# Fitting a minibinder to a RelE/ParE family toxin

How can a binder cover nonpolar side chains that lie among lysines and arginines, whose charges are costly to take out of water? This site on a Bacteroidota RelE/ParE family toxin, from a type II toxin-antitoxin system, poses that problem.

Target sequence: MKREIRLSKRAMQKLDSLLVYLEEEWSTKVKYEFVQKLDKSLKQIQKLPDSFPESEKIRGLRKCVVTKQTTVFYRYSEATIDVVTIFDNRKNPKSLKKETKE

Starting binder, a helical protein of 80 residues: LEELRREADANVTTAYIYLGFLGPDAEPYERTAKELEAEYDAITNSNLSDEEKRRRYRALIRKLVTFLDILEAAIYKKNQ

Computed backbone of the complex, before any changes:
């Protein structure tokens, strides 16, 4: 049986912002390469959700490093993969106030 | 109701993920994170009506979004 992947509202917002960032600041090619890596990672999580490291501090939370910069944080049950958030360690492309700082 | 609970839960969890990224710099934010988590638990474990729980979850989510924005700004400042 295949677990359903569910993204939290925040995870969806972070993903959308990251894709816009990659296309605008890098290229459509870089965006597609990331999407391919993300898809591969989500399929791996879906098949073997317990194969990725569990957080030391947050019970039940696992993380999957998609790229050097991007990590997916999730929990899972028998029926679902619940993506809590997606974090990119470079910049906050959507809500960052970088223009006000320089 | 369950959708609001999940959103609040995801945001509380995200707050703690962000505190982990801040490391020692998380100290000024730790009390607020604990208070917001306690508010989430109080709503979730209460015998309040579904309507009242929805109202309280919405209010909590607004606080969480503001707090998460503050934490994100701190994370990016640290990583500059």
């Amino acid at each position: 049986m295949k677990r359903e992947i569910r993204l939290s509202k925040r995870a969806m917002q972070k993903l959308d912002s990251l894709l816009v960032y990659l296309e605008e600041e890098w290229s459509t090619k870089v965006k597609y390469e990331f999407v391919q890596k993300l898809d591969k990672s989500l399929k791996q999580i879906q098949k073997l959700p317990d194969s990725f490291p569990e957080s030391e501090k947050i019970r039940g939370l696992r993380k999957c490093v998609v790229t050097k910069q991007t990590t997916v944080f999730y929990r899972y049950s028998e029926a679902t993969i619940d993506v809590v958030t997606i974090f990119d360690n470079r910049k906050n492309p959507k809500s960052l106030k970088k223009e006000t700082k320089e | 109701l369950e959708e609001l609970r999940r959103e609040a839960d995801a945001n509380v969890t995200t707050a703690y993920i962000y505190l982990g990224f801040l490391g020692p710099d998380a100290e000024p934010y730790e009390r607020t994170a604990k208070e917001l988590e306690a508010e989430y638990d109080a709503i979730t474990n209460s015998n309040l009506s579904d309507e009242e729980k929805r109202r309280r979850y919405r209010a909590l989510i607004r606080k969480l979004v503001t707090f998460l924005d503050i934490l994100e700004a701190a994370i990016y400042k640290k990583n500059q």

All structures here are computed, and each change in binding is a model's judgment of the interface, not a measurement. Every variant makes substitutions in the baseline, the best binder so far.

## The helix 1 face and helix 3 flank

Problem: Binder Tyr18, in helix 1, hydrogen-bonds to target Arg10 and rests against target Phe87. What does Tyr18→Trp do?

Solution: Predicted binding is weaker. Tryptophan contacts target Thr85 and Phe87 but loses the hydrogen bond, suggesting that a larger ring cannot make up for the hydroxyl.

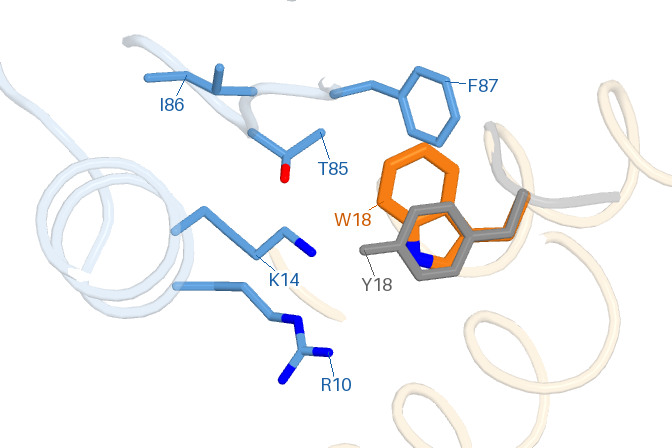
Tyr18→Trp, with the old side chain gray, the new one orange, and target residues including Arg10, Thr85 and Phe87 blue. In every panel, a dashed line is a polar contact in that particular model; the description keeps to bonds found in a majority of the models.

Problem: Binder Tyr76, in helix 3, lies against target Arg90 and Lys91 and hydrogen-bonds to the target backbone at Asp88 and Lys91. How does Tyr76→Lys fare?

Solution: It underperforms badly in silico, and the binder cannot be placed reliably. Losing the ring and adding positive charge beside basic residues may both contribute.

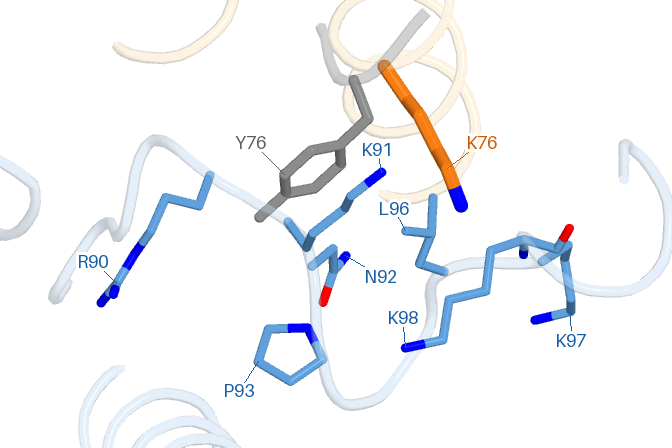
Tyr76→Lys, overlaid on the baseline pose, near target Arg90 and Lys91.

Problem: Binder Asp9, in helix 1, has no consistent target partner, while Asp69, in helix 3, grazes target Arg10. What follows from Asp9→Phe/Asp69→Ser?

Solution: The predicted effect is strongly negative, with no dependable binding geometry. Removing two acids may reduce attraction to this basic site, but neither substitution can be blamed individually.

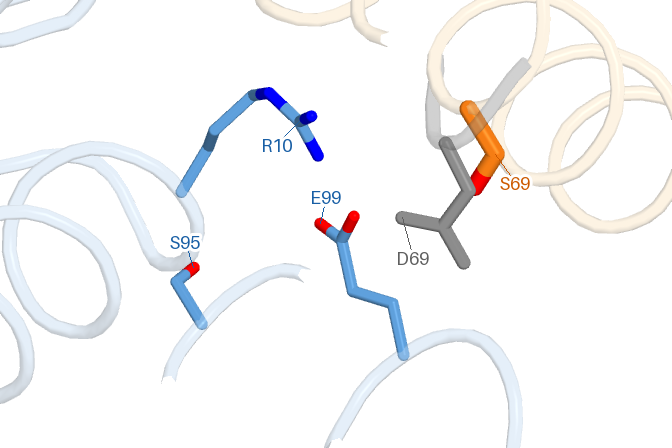
Asp69→Ser near target Arg10, Ser95 and Glu99.

## Helix 2, outside the contact surface

Problem: Binder Asp41 makes no lasting contact with the target. Does Asp41→Lys matter?

Solution: Predicted affinity is higher, and this variant becomes the baseline. Lysine finds no steady partner either, so the contacts do not explain the gain.

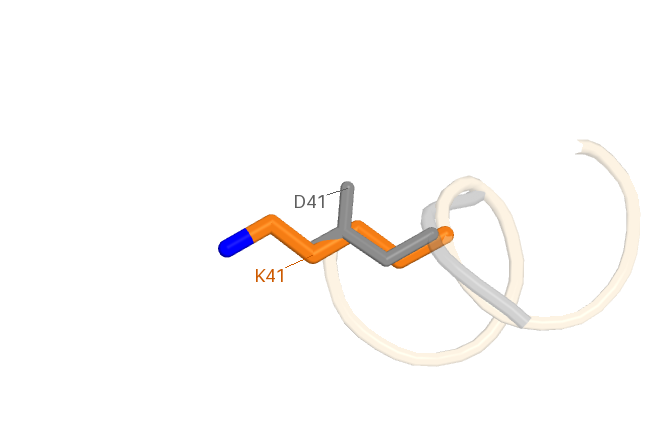
Asp41→Lys, with no target residue close enough to draw.

## The target's strands and neighboring loops

Problem: Binder Tyr16, in helix 1, leans on target Ile58. What happens with Tyr16→Phe?

Solution: The substitution is predicted to be harmless but offers no clear gain, so the baseline keeps tyrosine. Phenylalanine also meets target Ile58, suggesting that the ring is sufficient.

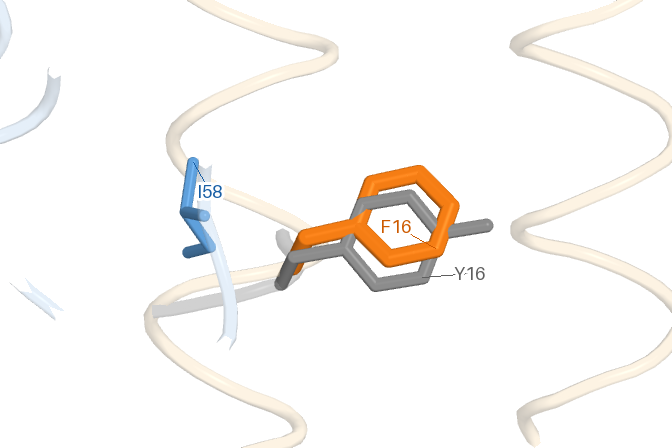
Tyr16→Phe beside target Ile58.

Problem: Binder Thr13, in helix 1, sits against target Leu61 and Val84 and hydrogen-bonds to target Arg75. How does Thr13→Ile compare?

Solution: Predicted binding is much weaker. Isoleucine touches all three residues but cannot form the hydrogen bond, and a new salt bridge from binder Glu7 to target Lys9 does not compensate. The position probably needs a small, polar side chain.

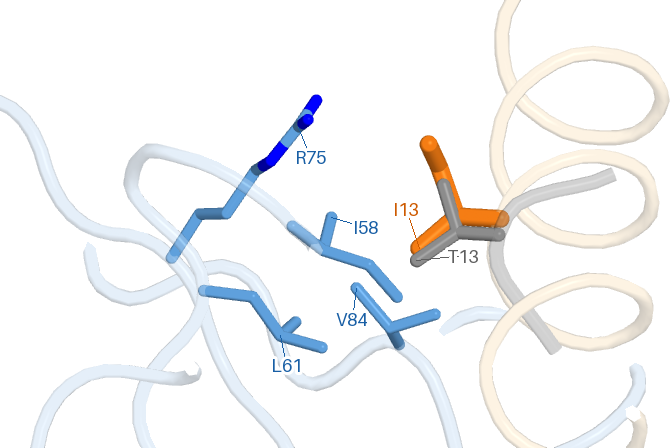
Thr13→Ile among target Ile58, Leu61, Arg75 and Val84.

Problem: In this baseline, binder Tyr76 contacts target Phe87 and Lys91 and hydrogen-bonds to the backbone of target Asp88. What does Tyr76→Leu do?

Solution: It is predicted to be very harmful. Leucine only brushes target Arg90. Since both leucine and lysine fare poorly, loss of the ring is a likelier common cause than charge.

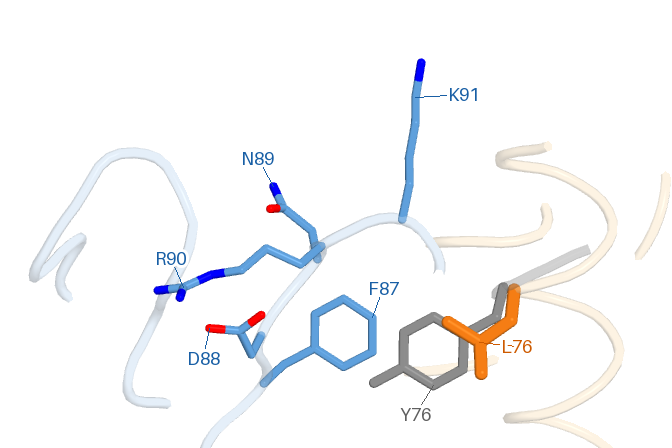
Tyr76→Leu near target Phe87, Asp88, Arg90 and Lys91.

Problem: Binder Phe21, in helix 1, presses against target Phe73 and Phe87. What is the effect of Phe21→Met?

Solution: The variant outperforms the baseline in silico and replaces it. Methionine touches the same two rings, and its slimmer side chain may fit against them more comfortably.

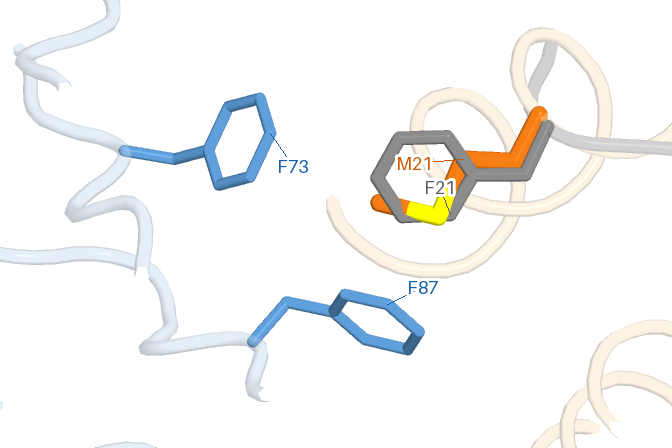
Phe21→Met beside target Phe73 and Phe87.

## Around the target's basic side chains

Problem: Binder Thr13 still meets target Leu61, Val84 and Arg75, while binder Glu72, in helix 3, forms salt bridges with target Arg10 and Lys14. How does Thr13→Leu/Glu72→Phe fare?

Solution: Predicted affinity is far lower, and no reliable arrangement of the complex emerges. Both substitutions remove polar partners for the target's positive charges, a plausible cause, though their effects cannot be separated.

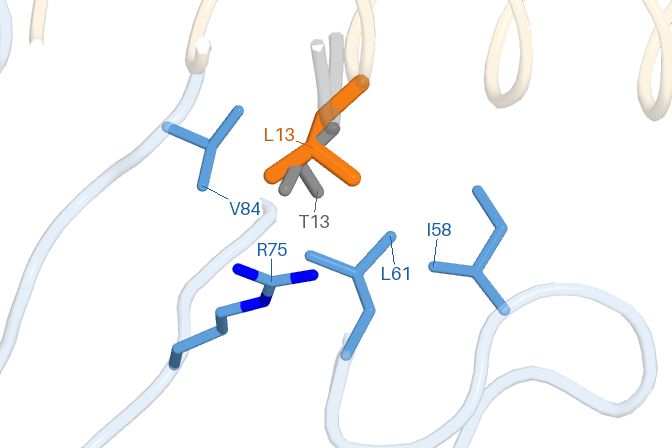
Thr13→Leu among target Ile58, Leu61, Arg75 and Val84.

Problem: In helix 1, binder Asn11 just reaches target Arg10, and binder Tyr16 rests on target Ile58. What comes of Asn11→Asp/Tyr16→Phe?

Solution: The predicted effect is positive, and both substitutions enter the baseline. Aspartate lies against target Arg10 and forms a salt bridge with it, while phenylalanine keeps the Ile58 contact. Tyr16→Phe alone was neutral earlier, so the new charge pair is the likelier cause, although Asn11→Asp is not tested alone.

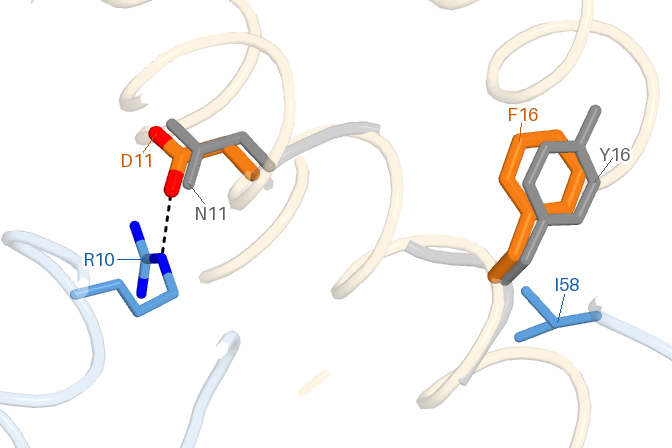
Asn11→Asp/Tyr16→Phe with target Arg10 and Ile58.

Problem: Binder Thr14, in helix 1, nestles against target Arg10 and Thr85. What does Thr14→His change?

Solution: Predicted binding is weaker. Histidine keeps both contacts, reaches target Lys14 and hydrogen-bonds to target Thr85. Other contacts appear too, including a salt bridge from binder Asp69 to target Arg10. However, binder Glu7 and Asp11 lose their bridges to target Lys9 and Arg10, so the larger side chain may disturb more valuable pairings than it creates.

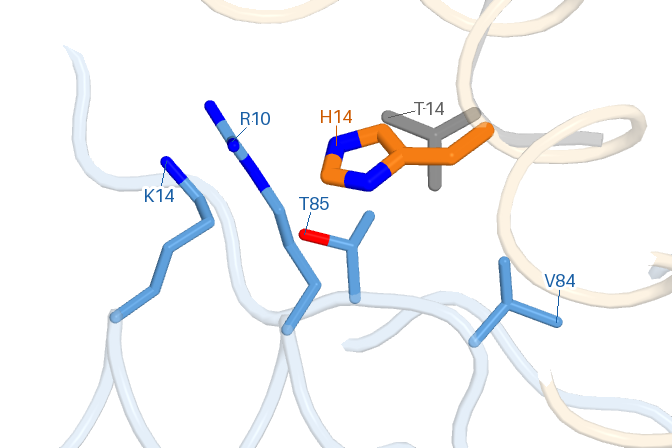
Thr14→His among target Arg10, Lys14, Val84 and Thr85.

## The helix 3 edge

Problem: Binder Tyr76 now rests against target Lys91 alone. How does Tyr76→Trp compare?

Solution: Predicted affinity is about the same, and tyrosine stays. Tryptophan spreads across target Lys91, Asn92 and Pro93. Either broad aromatic side chain seems to serve, with no evident reward for extra contact.

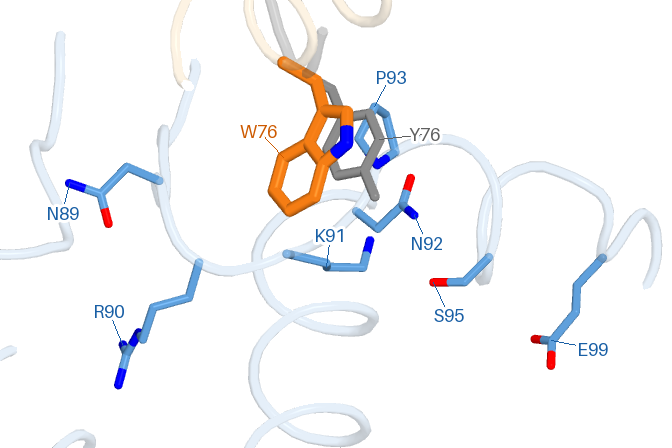
Tyr76→Trp near target Lys91, Asn92 and Pro93.

Problem: Binder Glu72 currently forms a salt bridge with target Lys14. What follows from Glu72→His?

Solution: The variant underperforms in silico. Histidine hydrogen-bonds to target Lys14, probably a poor replacement for a charge pair. Rearrangements may also contribute: binder Glu7 switches its bridge from target Lys9 to Arg10, while binder Thr14 and Leu68 lose contact with that arginine.

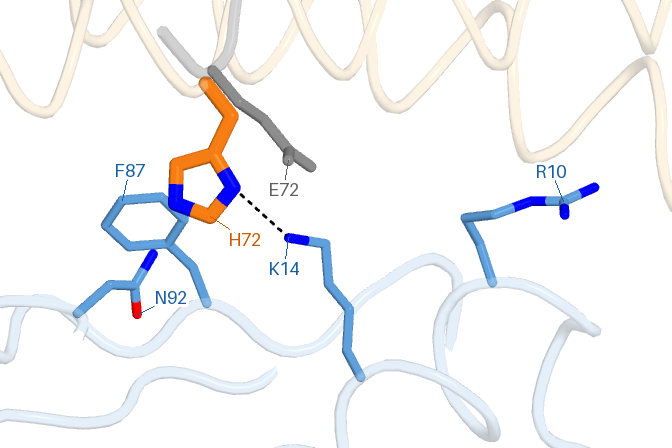
Glu72→His near target Arg10 and Lys14.

## Helix 1 against the target's strands

Problem: Binder Met21 touches target Phe73 and Phe87. What does Met21→Ile do?

Solution: The predicted effect is neutral, so methionine remains. Isoleucine keeps only the Phe87 contact, and binder Tyr76 gains one with target Asn92. Touching both rings is apparently not essential.

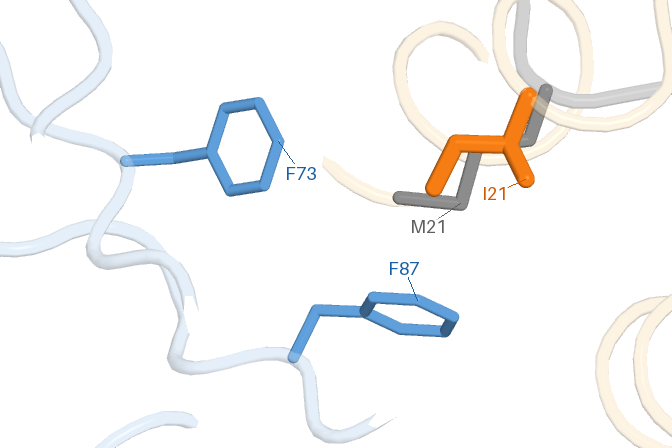
Met21→Ile beside target Phe73 and Phe87.

Problem: Binder Asp9 now forms a salt bridge with target Arg75. What happens with Asp9→Glu?

Solution: Predicted binding is essentially unchanged, and aspartate is retained. Glutamate has no consistent target contact, suggesting that this particular bridge adds little, at least while the negative charge remains.

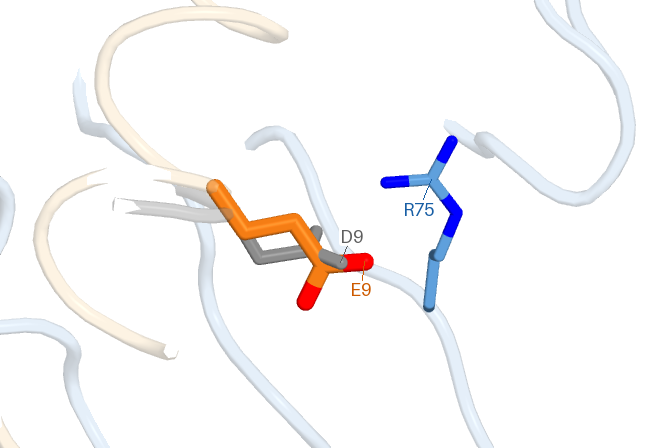
Asp9→Glu near target Arg75.

Problem: With binder Met21 against target Phe73 and Phe87, how does Met21→Phe fare in the present baseline?

Solution: It is predicted to be very harmful. Phenylalanine contacts both rings and binder Tyr76 gains target Asn92, so the contacts alone do not explain the loss. Because isoleucine is tolerated, the bulk or shape of the aromatic ring is a plausible cause.

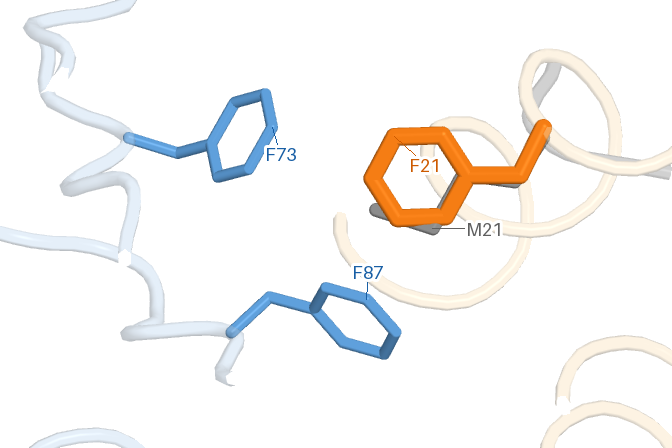
Met21→Phe beside target Phe73 and Phe87.

## The whole interface

The best design carries Asn11→Asp/Tyr16→Phe/Phe21→Met/Asp41→Lys. It far outperforms the starting binder in silico, and its interface is modelled with confidence.

Final sequence: LEELRREADADVTTAFIYLGMLGPDAEPYERTAKELEAEYKAITNSNLSDEEKRRRYRALIRKLVTFLDILEAAIYKKNQ

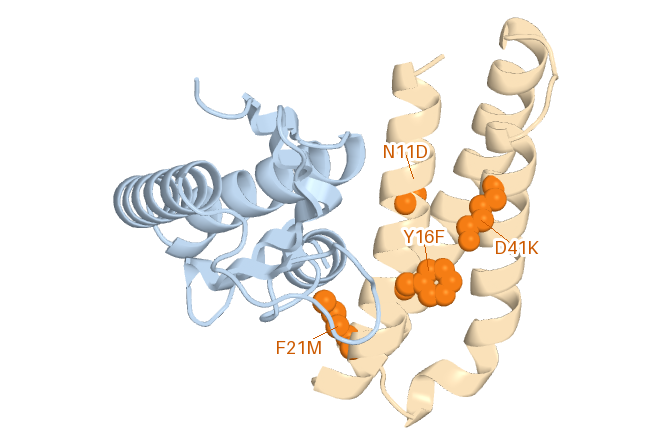
The final complex, with the target pale blue, the binder pale orange, and side chains that differ from the start as orange spheres.

The predictions favor a binder that lays helix 1 across the target's nonpolar residues and gives the nearby charges polar partners. On the binder, that means an aromatic ring at 16 against target Ile58, methionine or isoleucine at 21 against target Phe87, and tyrosine over tryptophan at 18. Binder Ile17 covers target Leu61 and Phe73, though no variant tests it. Threonine is favored at 13, where it hydrogen-bonds to target Arg75, and at 14. Acids at 11 and 72 appear to suit target Arg10 and Lys14, and position 76 calls for tyrosine or tryptophan against the loop around target Lys91. Lysine at 41 is favored for reasons the contacts leave open.

The predictions argue against a larger nonpolar residue at 13, histidine at 14 or 72, phenylalanine at 21, and losing the ring at 76. Additional contacts alone are no guarantee of stronger predicted binding.